Interviewer: How does a small helical binder grip a site that mixes exposed aromatic rings, charged side chains and loop backbone in need of hydrogen bonds? The target is a 2'-5' RNA ligase from Actinomycetes: MGWSSGHSVIAVPVPELDDYVRGRTAHYDASFLSPDPAFVHAHITLLGPWLAEPSRADLDAVARIMAATDPFETTLARVETFPDGLIYLRPDPDEPFRALTAALVEAFPHCPPYAGAFPDPVPHMTLDRRAEGITPESVEHDLRHLLPTRIVVDRVDLQWWANHHCHVRESWKLGTSL

The starting minibinder has 72 residues: GMTEEQKKELIKEESKNLKAVVKQAAKAEGLEDPKKEAEEILEMMKKVKNEEDFQKVKKKAEKLLFMIAATL

Backbone model:
């Protein structure tokens, strides 16, 4: 793929499952594997695509949202599938993710979640997509020793996604005022 | 065993379903590279004549759709 333009995502990293997600990324297109050691491919999107060239004021607005949000816990346990064939994990509870997305959408109303492609976006972590030999059952089997995964969400990253140039542009800790 | 007519009907039906999903990806504002690739795949689908052509397009579409989801 020739994704030289790139796009940004505001996302919760899930390092606990990153080895798995990196493996699937490598399978489809290894040029999206990041050389940046801070980049976590496994993630739950809060808002994307976001601004390609955010101003200091834009970054400060995101920082205030994150500083005002306490760290929280969630569990990734069940492999689910969207009707279009995307195979994913849904965080439970998911309400804190929805609250962060709502705050971001209020602050950035010109950046609708998933560019408006989904009328009711569901917080999720992408695992794979249905294809020959790839099913929710096969993915569940591959993850059997890792699930359930309990995570503490205390950081949000601004990720840049492009061929050969995936990296973290900004990182915010939850519940930290400046 | 599938006949040539059965292969053509299967390709037509799978192409219809795949086309619908790729068209949805082509509507993504702010994602110019994925949108351009989705449009290219839709053009390739118009030129599919046999199962070999279809499998090439299907693999490109599956890769695109995964990478859109994985990068968003």
């Amino acid at each position: 793929m020739g994704w030289s333009s790139g796009h940004s995502v505001i996302a919760v990293p899930v390092p606990e499952l990153d080895d798995y997600v990196r493996g699937r990324t490598a399978h489809y297109d290894a040029s999206f594997l990041s050389p940046d050691p801070a980049f976590v491919h496994a993630h739950i999107t809060l808002l994307g695509p976001w601004l390609a060239e955010p101003s200091r004021a834009d970054l400060d607005a995101v920082a205030r949202i994150m500083a005002a949000t306490d760290p929280f816990e969630t569990t990734l346990a069940r492999v689910e599938t969207f009707p279009d064939g995307l195979i994913y994990l849904r965080p439970d509870p998911d309400e804190p993710f929805r609250a962060l997305t709502a705050a971001l959408v209020e602050a950035f109303p010109h950046c609708p979640p998933y560019a408006g492609a989904f009328p009711d976006p569901v917080p999720h972590m992408t695992l794979d997509r249905r294809a020959e030999g790839i099913t929710p059952e096969s993915v569940e089997h591959d993850l059997r020793h890792l699930l359930p995964t309990r995570i503490v969400v205390d950081r949000v990253d601004l990720q840049w996604w492009a061929n050969h140039h995936c990296h973290v542009r900004e990182s915010w800790k939850l519940g930290t005022s400046l | 065993g599938m006949t040539e007519e059965q292969k053509k009907e299967l390709i037509k039906e799978e192409s219809k379903n795949l086309k619908a999903v790729v068209k949805q990806a082509a509507k993504a504002e702010g994602l110019e590279d994925p949108k351009k690739e989705a449009e290219e795949i839709l053009e390739m689908m118009k030129k599919v004549k046999n199962e070999e052509d279809f499998q090439k397009v299907k693999k490109k579409a599956e890769k695109l759709l995964f990478m859109i989801a994985a990068t968003l």

Designer: It has to cover the rings while giving polar groups partners. Every structure and effect here is computed, with no experimental confirmation. Each candidate is compared with the incumbent, the best design so far.

Interviewer: Take D33H, F66K and A70L in the binder. Is binding up, down or flat?

Designer: Down, in the prediction. D33, in helix 2, hydrogen-bonds to the target's S4 and S5; histidine only rests against target W3. In helix 3, K66 forms a salt bridge with target D128 but gives up phenylalanine's contact with R24, and L70 reaches target T126. The substitutions cannot be judged separately.

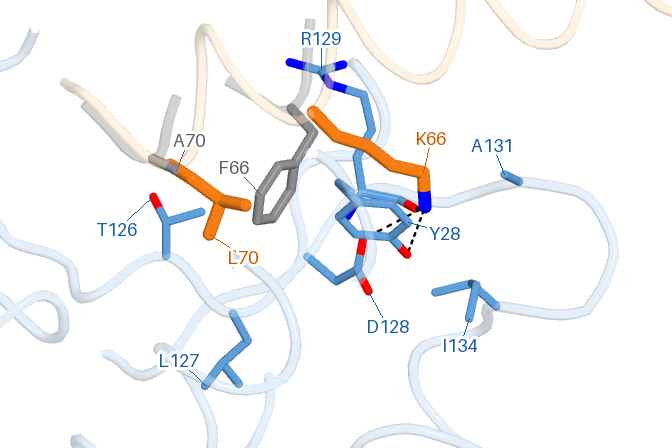
F66K and A70L near target Y28, T126 and D128, with old side chains gray, new ones orange and target residues blue. These views use one predicted model apiece and draw its polar contacts as dashes; a bond that most other predictions lack is treated as absent in the text.

Interviewer: Are Q24E, E37D and L72I a gain or a loss?

Designer: A predicted wash. D37 keeps the hydrogen bond to target W3, and the terminal I72 still lies against target G48, P49 and Y114, as befits conservative substitutions. E24, in helix 1, finds no stable partner.

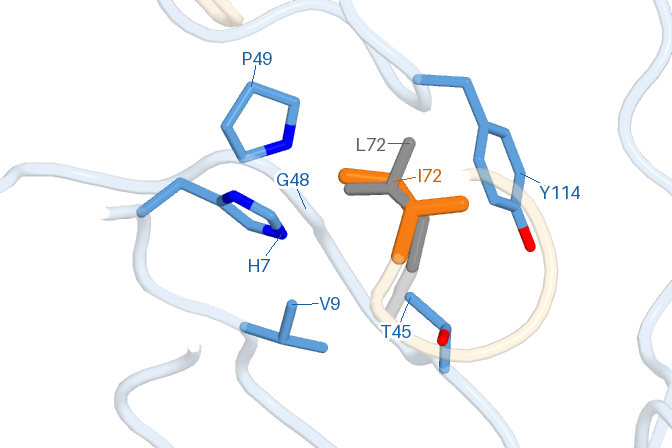
L72I near target G48, P49 and Y114.

Interviewer: Do D33V and E62H favour binding?

Designer: They disfavour it in the model. H62 gains contact with the target's Y28, R129 and A131, but V33 leaves the interface. Valine's side chain cannot hydrogen-bond, which may be the cost.

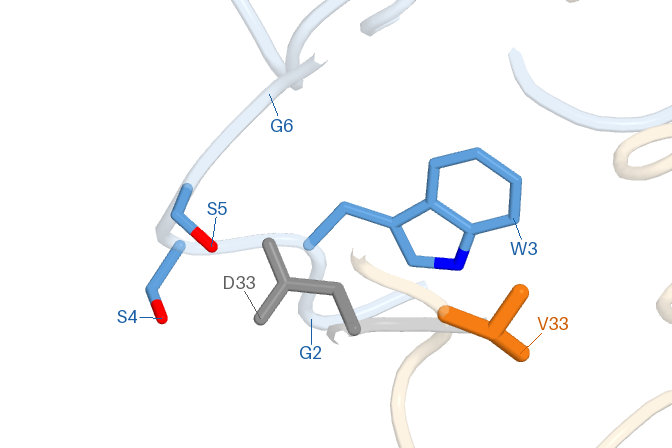
D33V near target W3, S4 and S5.

Interviewer: Is the combination E29M, D33F and E37F neutral?

Designer: No, it's predicted to be detrimental. Both phenylalanines touch target W3, but the acids' hydrogen bonds disappear, while loop position 29 stays peripheral. Aromatic contact seems a poor exchange here.

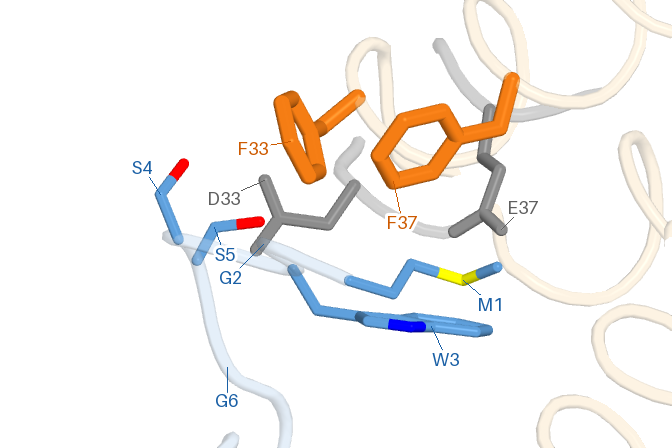
D33F and E37F near target W3, S4 and S5.

Interviewer: How do F66L and A70L change engagement?

Designer: Predicted engagement is about unchanged. Leucine at 66 still covers target Y28 and D128, trading R24 for R129, and L70 meets target T126. Binder K63 loses its salt bridge to target D29 without an evident net cost.

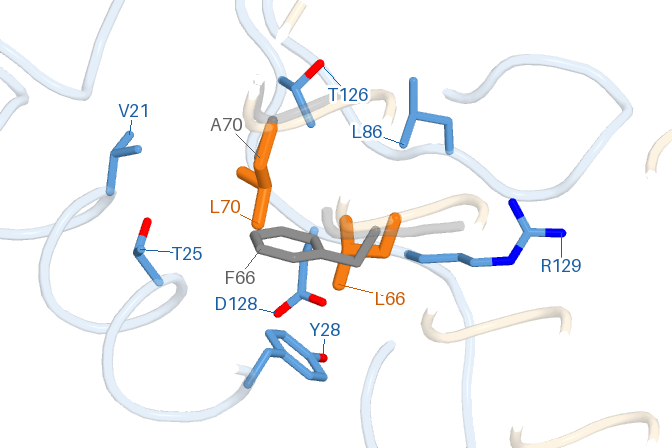
F66L and A70L near target Y28, T126 and D128.

Interviewer: Do A61T and A69Y help or harm?

Designer: They help predicted binding, and this candidate becomes the incumbent. In helix 3, alanine 69 touches target L86 and bonds through its backbone to T126. Tyrosine gives up that bond but spans the target's F82, D84 and L86 and hydrogen-bonds to D84, as suits a ring with a polar tip. Binder E14 also gains a salt bridge to target R129. T61 makes no lasting contact, so tyrosine is the likelier cause.

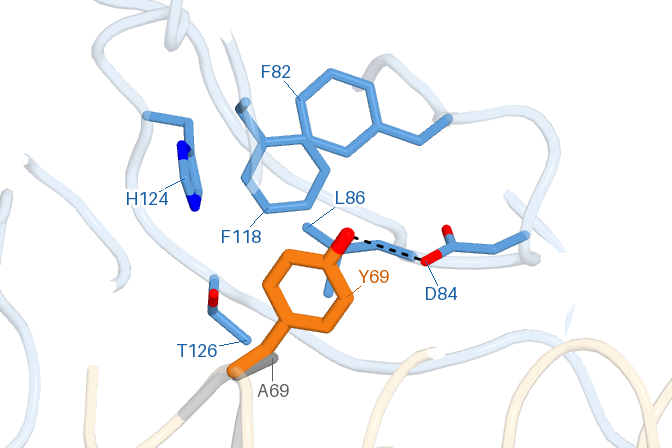
A69Y near target F82, D84 and L86.

Interviewer: L31V, E37H and F66L: up, down or flat?

Designer: Sharply down, as predicted binding goes. In the incumbent, L31 touches target H7 and P49, E37 bonds to target W3, and F66 covers target Y28. The candidate has no reliable modelled placement, so new contacts cannot explain the drop.

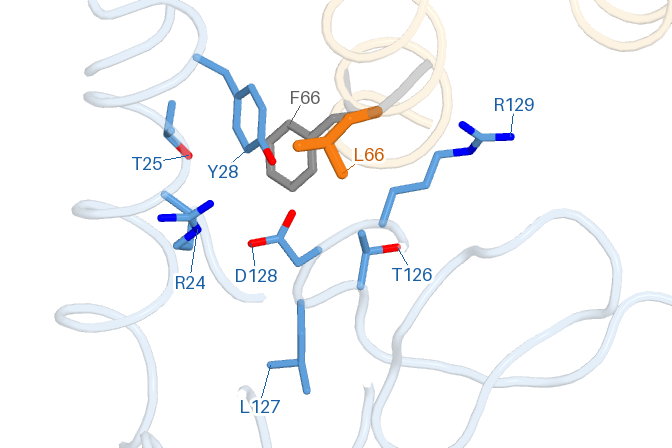
F66L near target R24, Y28 and D128.

Interviewer: K12E, Q24E and D33E: gain or loss?

Designer: A predicted gain, and all three carry forward in the new incumbent. The longer E33 keeps aspartate's bonds to the target's S4 and S5 and adds one to the S4 side chain. Position 24 moves from target A117 onto Y114, A115 and G116, bonding to the A115 backbone. E12 stays off the interface. Q24E brings no gain in its earlier combination, so its value may depend on context.

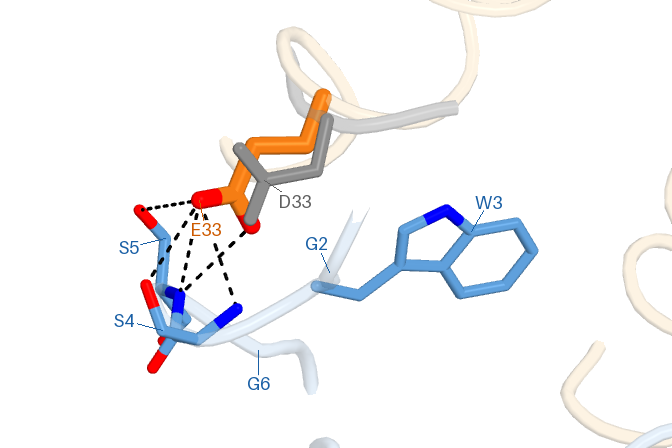
D33E near target W3, S4 and S5.

Interviewer: Do N17Y, E24Q and E62N favour binding?

Designer: They strongly disfavour it in the model. In helix 1, N17 rests on target D84, which tyrosine only grazes. Q24 bonds to the target backbone at A117 but abandons Y114 through G116. N62's new bond to target R129 apparently cannot compensate.

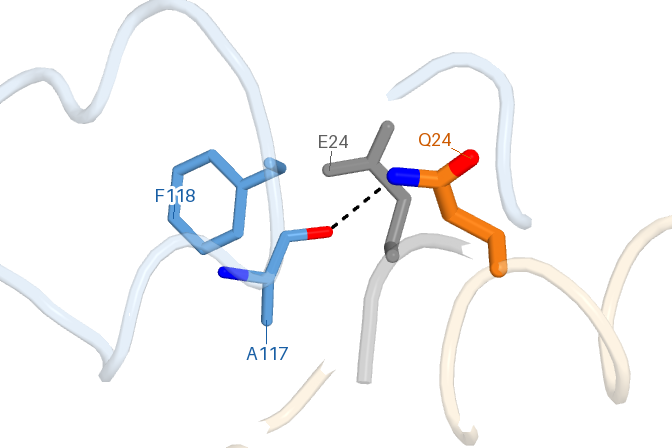
E24Q near target A117 and F118, with the old binder laid onto the new pose.

Interviewer: Are E33Q, L65I and T71A neutral?

Designer: No, they're predicted to be very detrimental. Q33 loses the bonds to target S4 and S5 despite matching glutamate's size, hinting that charge matters. At the end of helix 3, A71 also loses threonine's contact with target F32. I65 still touches target R129.

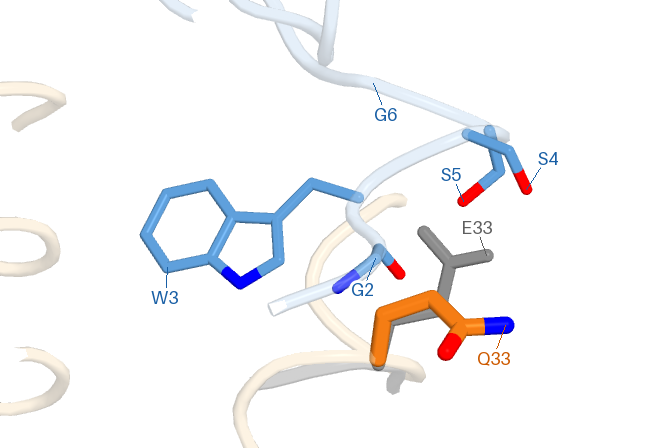
E33Q near target W3, S4 and S5.

Interviewer: How do K36F and E40L change engagement?

Designer: They greatly weaken predicted engagement. These helix 2 positions lose their contact with target M1, already faint for E40. The salt bridge from binder E14 to target R129 also goes. The local contacts hardly explain so large a drop.

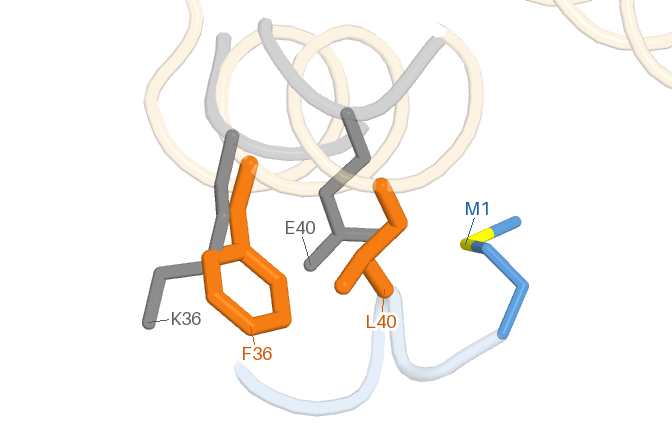
K36F and E40L near target M1.

Interviewer: Do E24Q, K36L and Y69L help or harm?

Designer: They harm predicted binding considerably. Q24 and L36 both lose hold of the target. L69 keeps target L86 and touches R129 but, lacking a ring and hydroxyl, loses F82 and D84.

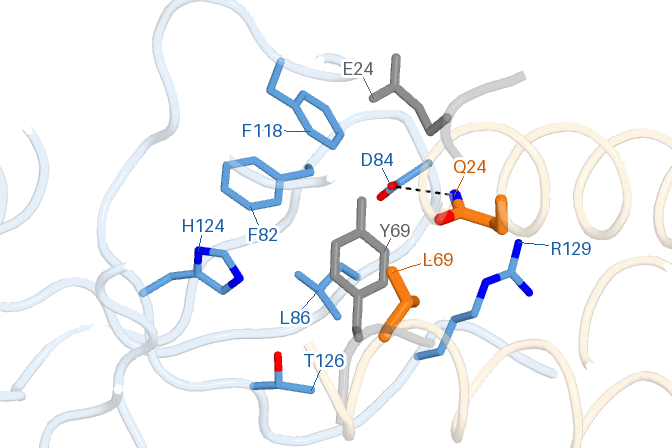
Y69L and E24Q, with target F82, D84 and L86.

Interviewer: A25R and L72D: up, down or flat?

Designer: Predicted binding is down. R25, in helix 1, only skims the target loop around Y114. D72 still makes backbone bonds but loses leucine's contact with target H7, G48 and P49. A charge probably suits that partly nonpolar patch poorly.

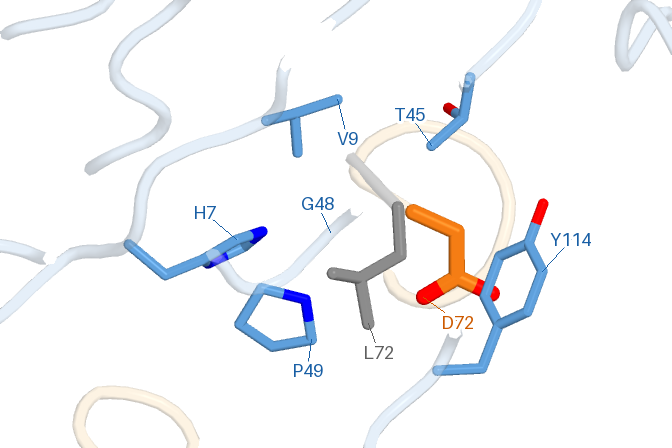
L72D near target H7, G48, P49 and Y114.

Interviewer: N17H and E24Q: gain or loss?

Designer: A large predicted loss. H17 still touches target D84, whereas Q24 slides toward target A117 and loses the A115 backbone bond. That points to position 24, perhaps because a carboxylate is the better hydrogen-bond acceptor, though histidine may contribute.

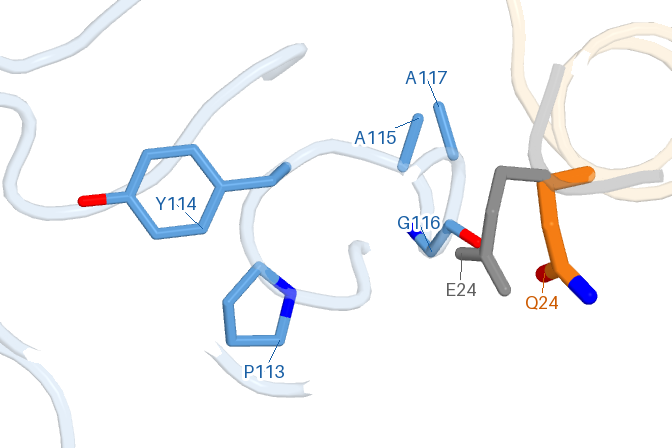
E24Q near target Y114, A115, G116 and A117.

Interviewer: Do E37F, M67Y and A70H favour binding?

Designer: They strongly disfavour modelled binding. F37 loses the hydrogen bond to target W3. Y67, in helix 3, keeps methionine's contacts with target W3 and F32, drops D29 and bonds to S4 and H7, while H70 meets target T126. The binder shifts, possibly to fit the added bulk, and its helix 1 loses contacts with target D84, Y114 and R129.

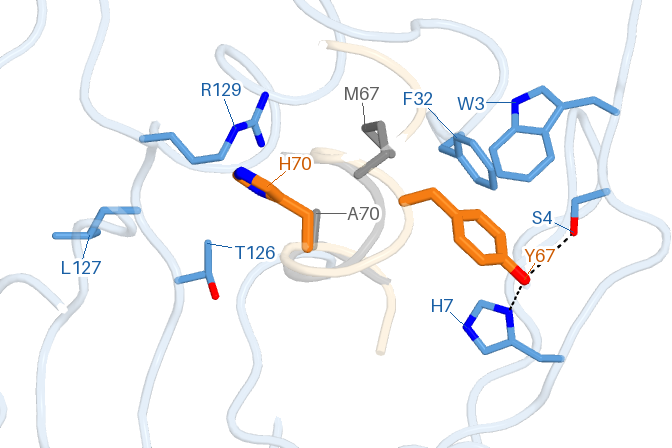
M67Y and A70H near target W3, H7, F32 and T126.

Interviewer: Are E33T, F66E and L72H neutral?

Designer: No, the prediction is severely detrimental. They replace the acid at target S4 and S5, the ring on target Y28 and the leucine on target P49. No dependable pose emerges, so the damage cannot be apportioned.

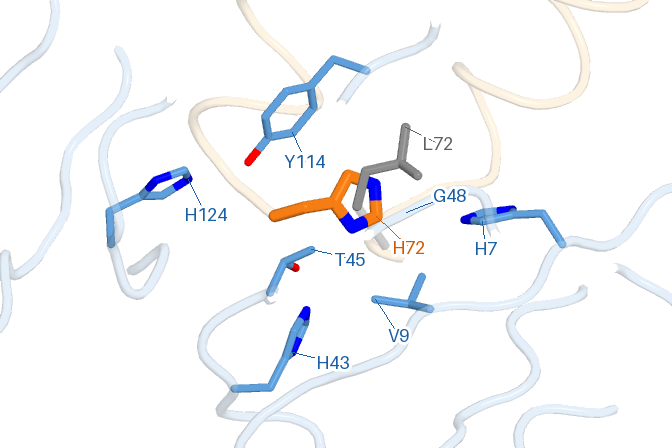
L72H near target H7, T45, G48 and Y114.

Interviewer: How do A28S, L31V and E40D change engagement?

Designer: They leave predicted engagement about unchanged. In the binder's loop, S28 and V31 both stay on target P49, although valine no longer reaches H7 or Y114. D40 has no stable contact. With L31V and F66L each tolerated in other combinations, E37H becomes a suspect in their joint collapse.

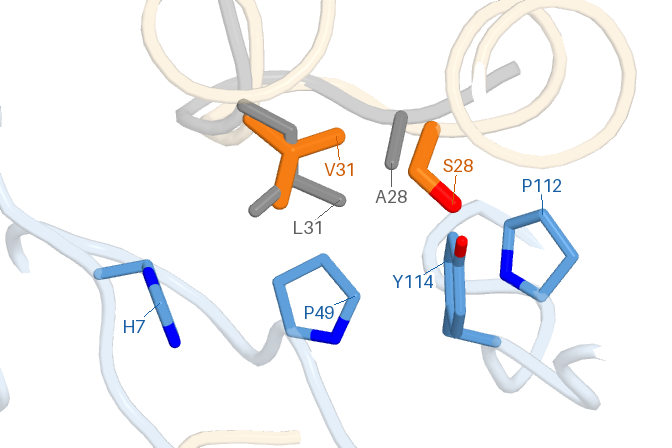
L31V and A28S near target H7, P49 and Y114.

Interviewer: Which design finishes best?

Designer: The one carrying K12E, Q24E, D33E, A61T and A69Y, with a confidently modelled interface and far better predicted binding than the start: GMTEEQKKELIEEESKNLKAVVKEAAKAEGLEEPKKEAEEILEMMKKVKNEEDFQKVKKKTEKLLFMIYATL

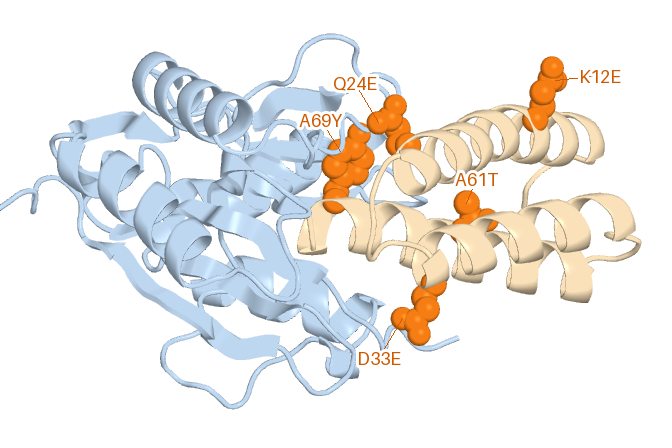
The final complex, with the target pale blue, the binder pale orange and substituted side chains as orange spheres.

Interviewer: What does this target want from a binder?

Designer: The predictions favour acids at binder positions 33 and 37, hydrogen-bonding to the target's W3 through S5, and, in this background, glutamate at 24 against the target's A115 loop. Helix 3 supplies most of the packing: phenylalanine or leucine at 66 on target Y28, M67 and T71 on target W3 and F32, and tyrosine at 69 across target F82, D84 and L86. Position 72 suits leucine or isoleucine against target P49 and Y114.

The predictions argue against neutralising those acids, putting charge at 66 or 72, crowding 67 and 70 with rings together, or making both 36 and 40 hydrophobic. Every candidate combines substitutions, so each single-position preference remains an inference.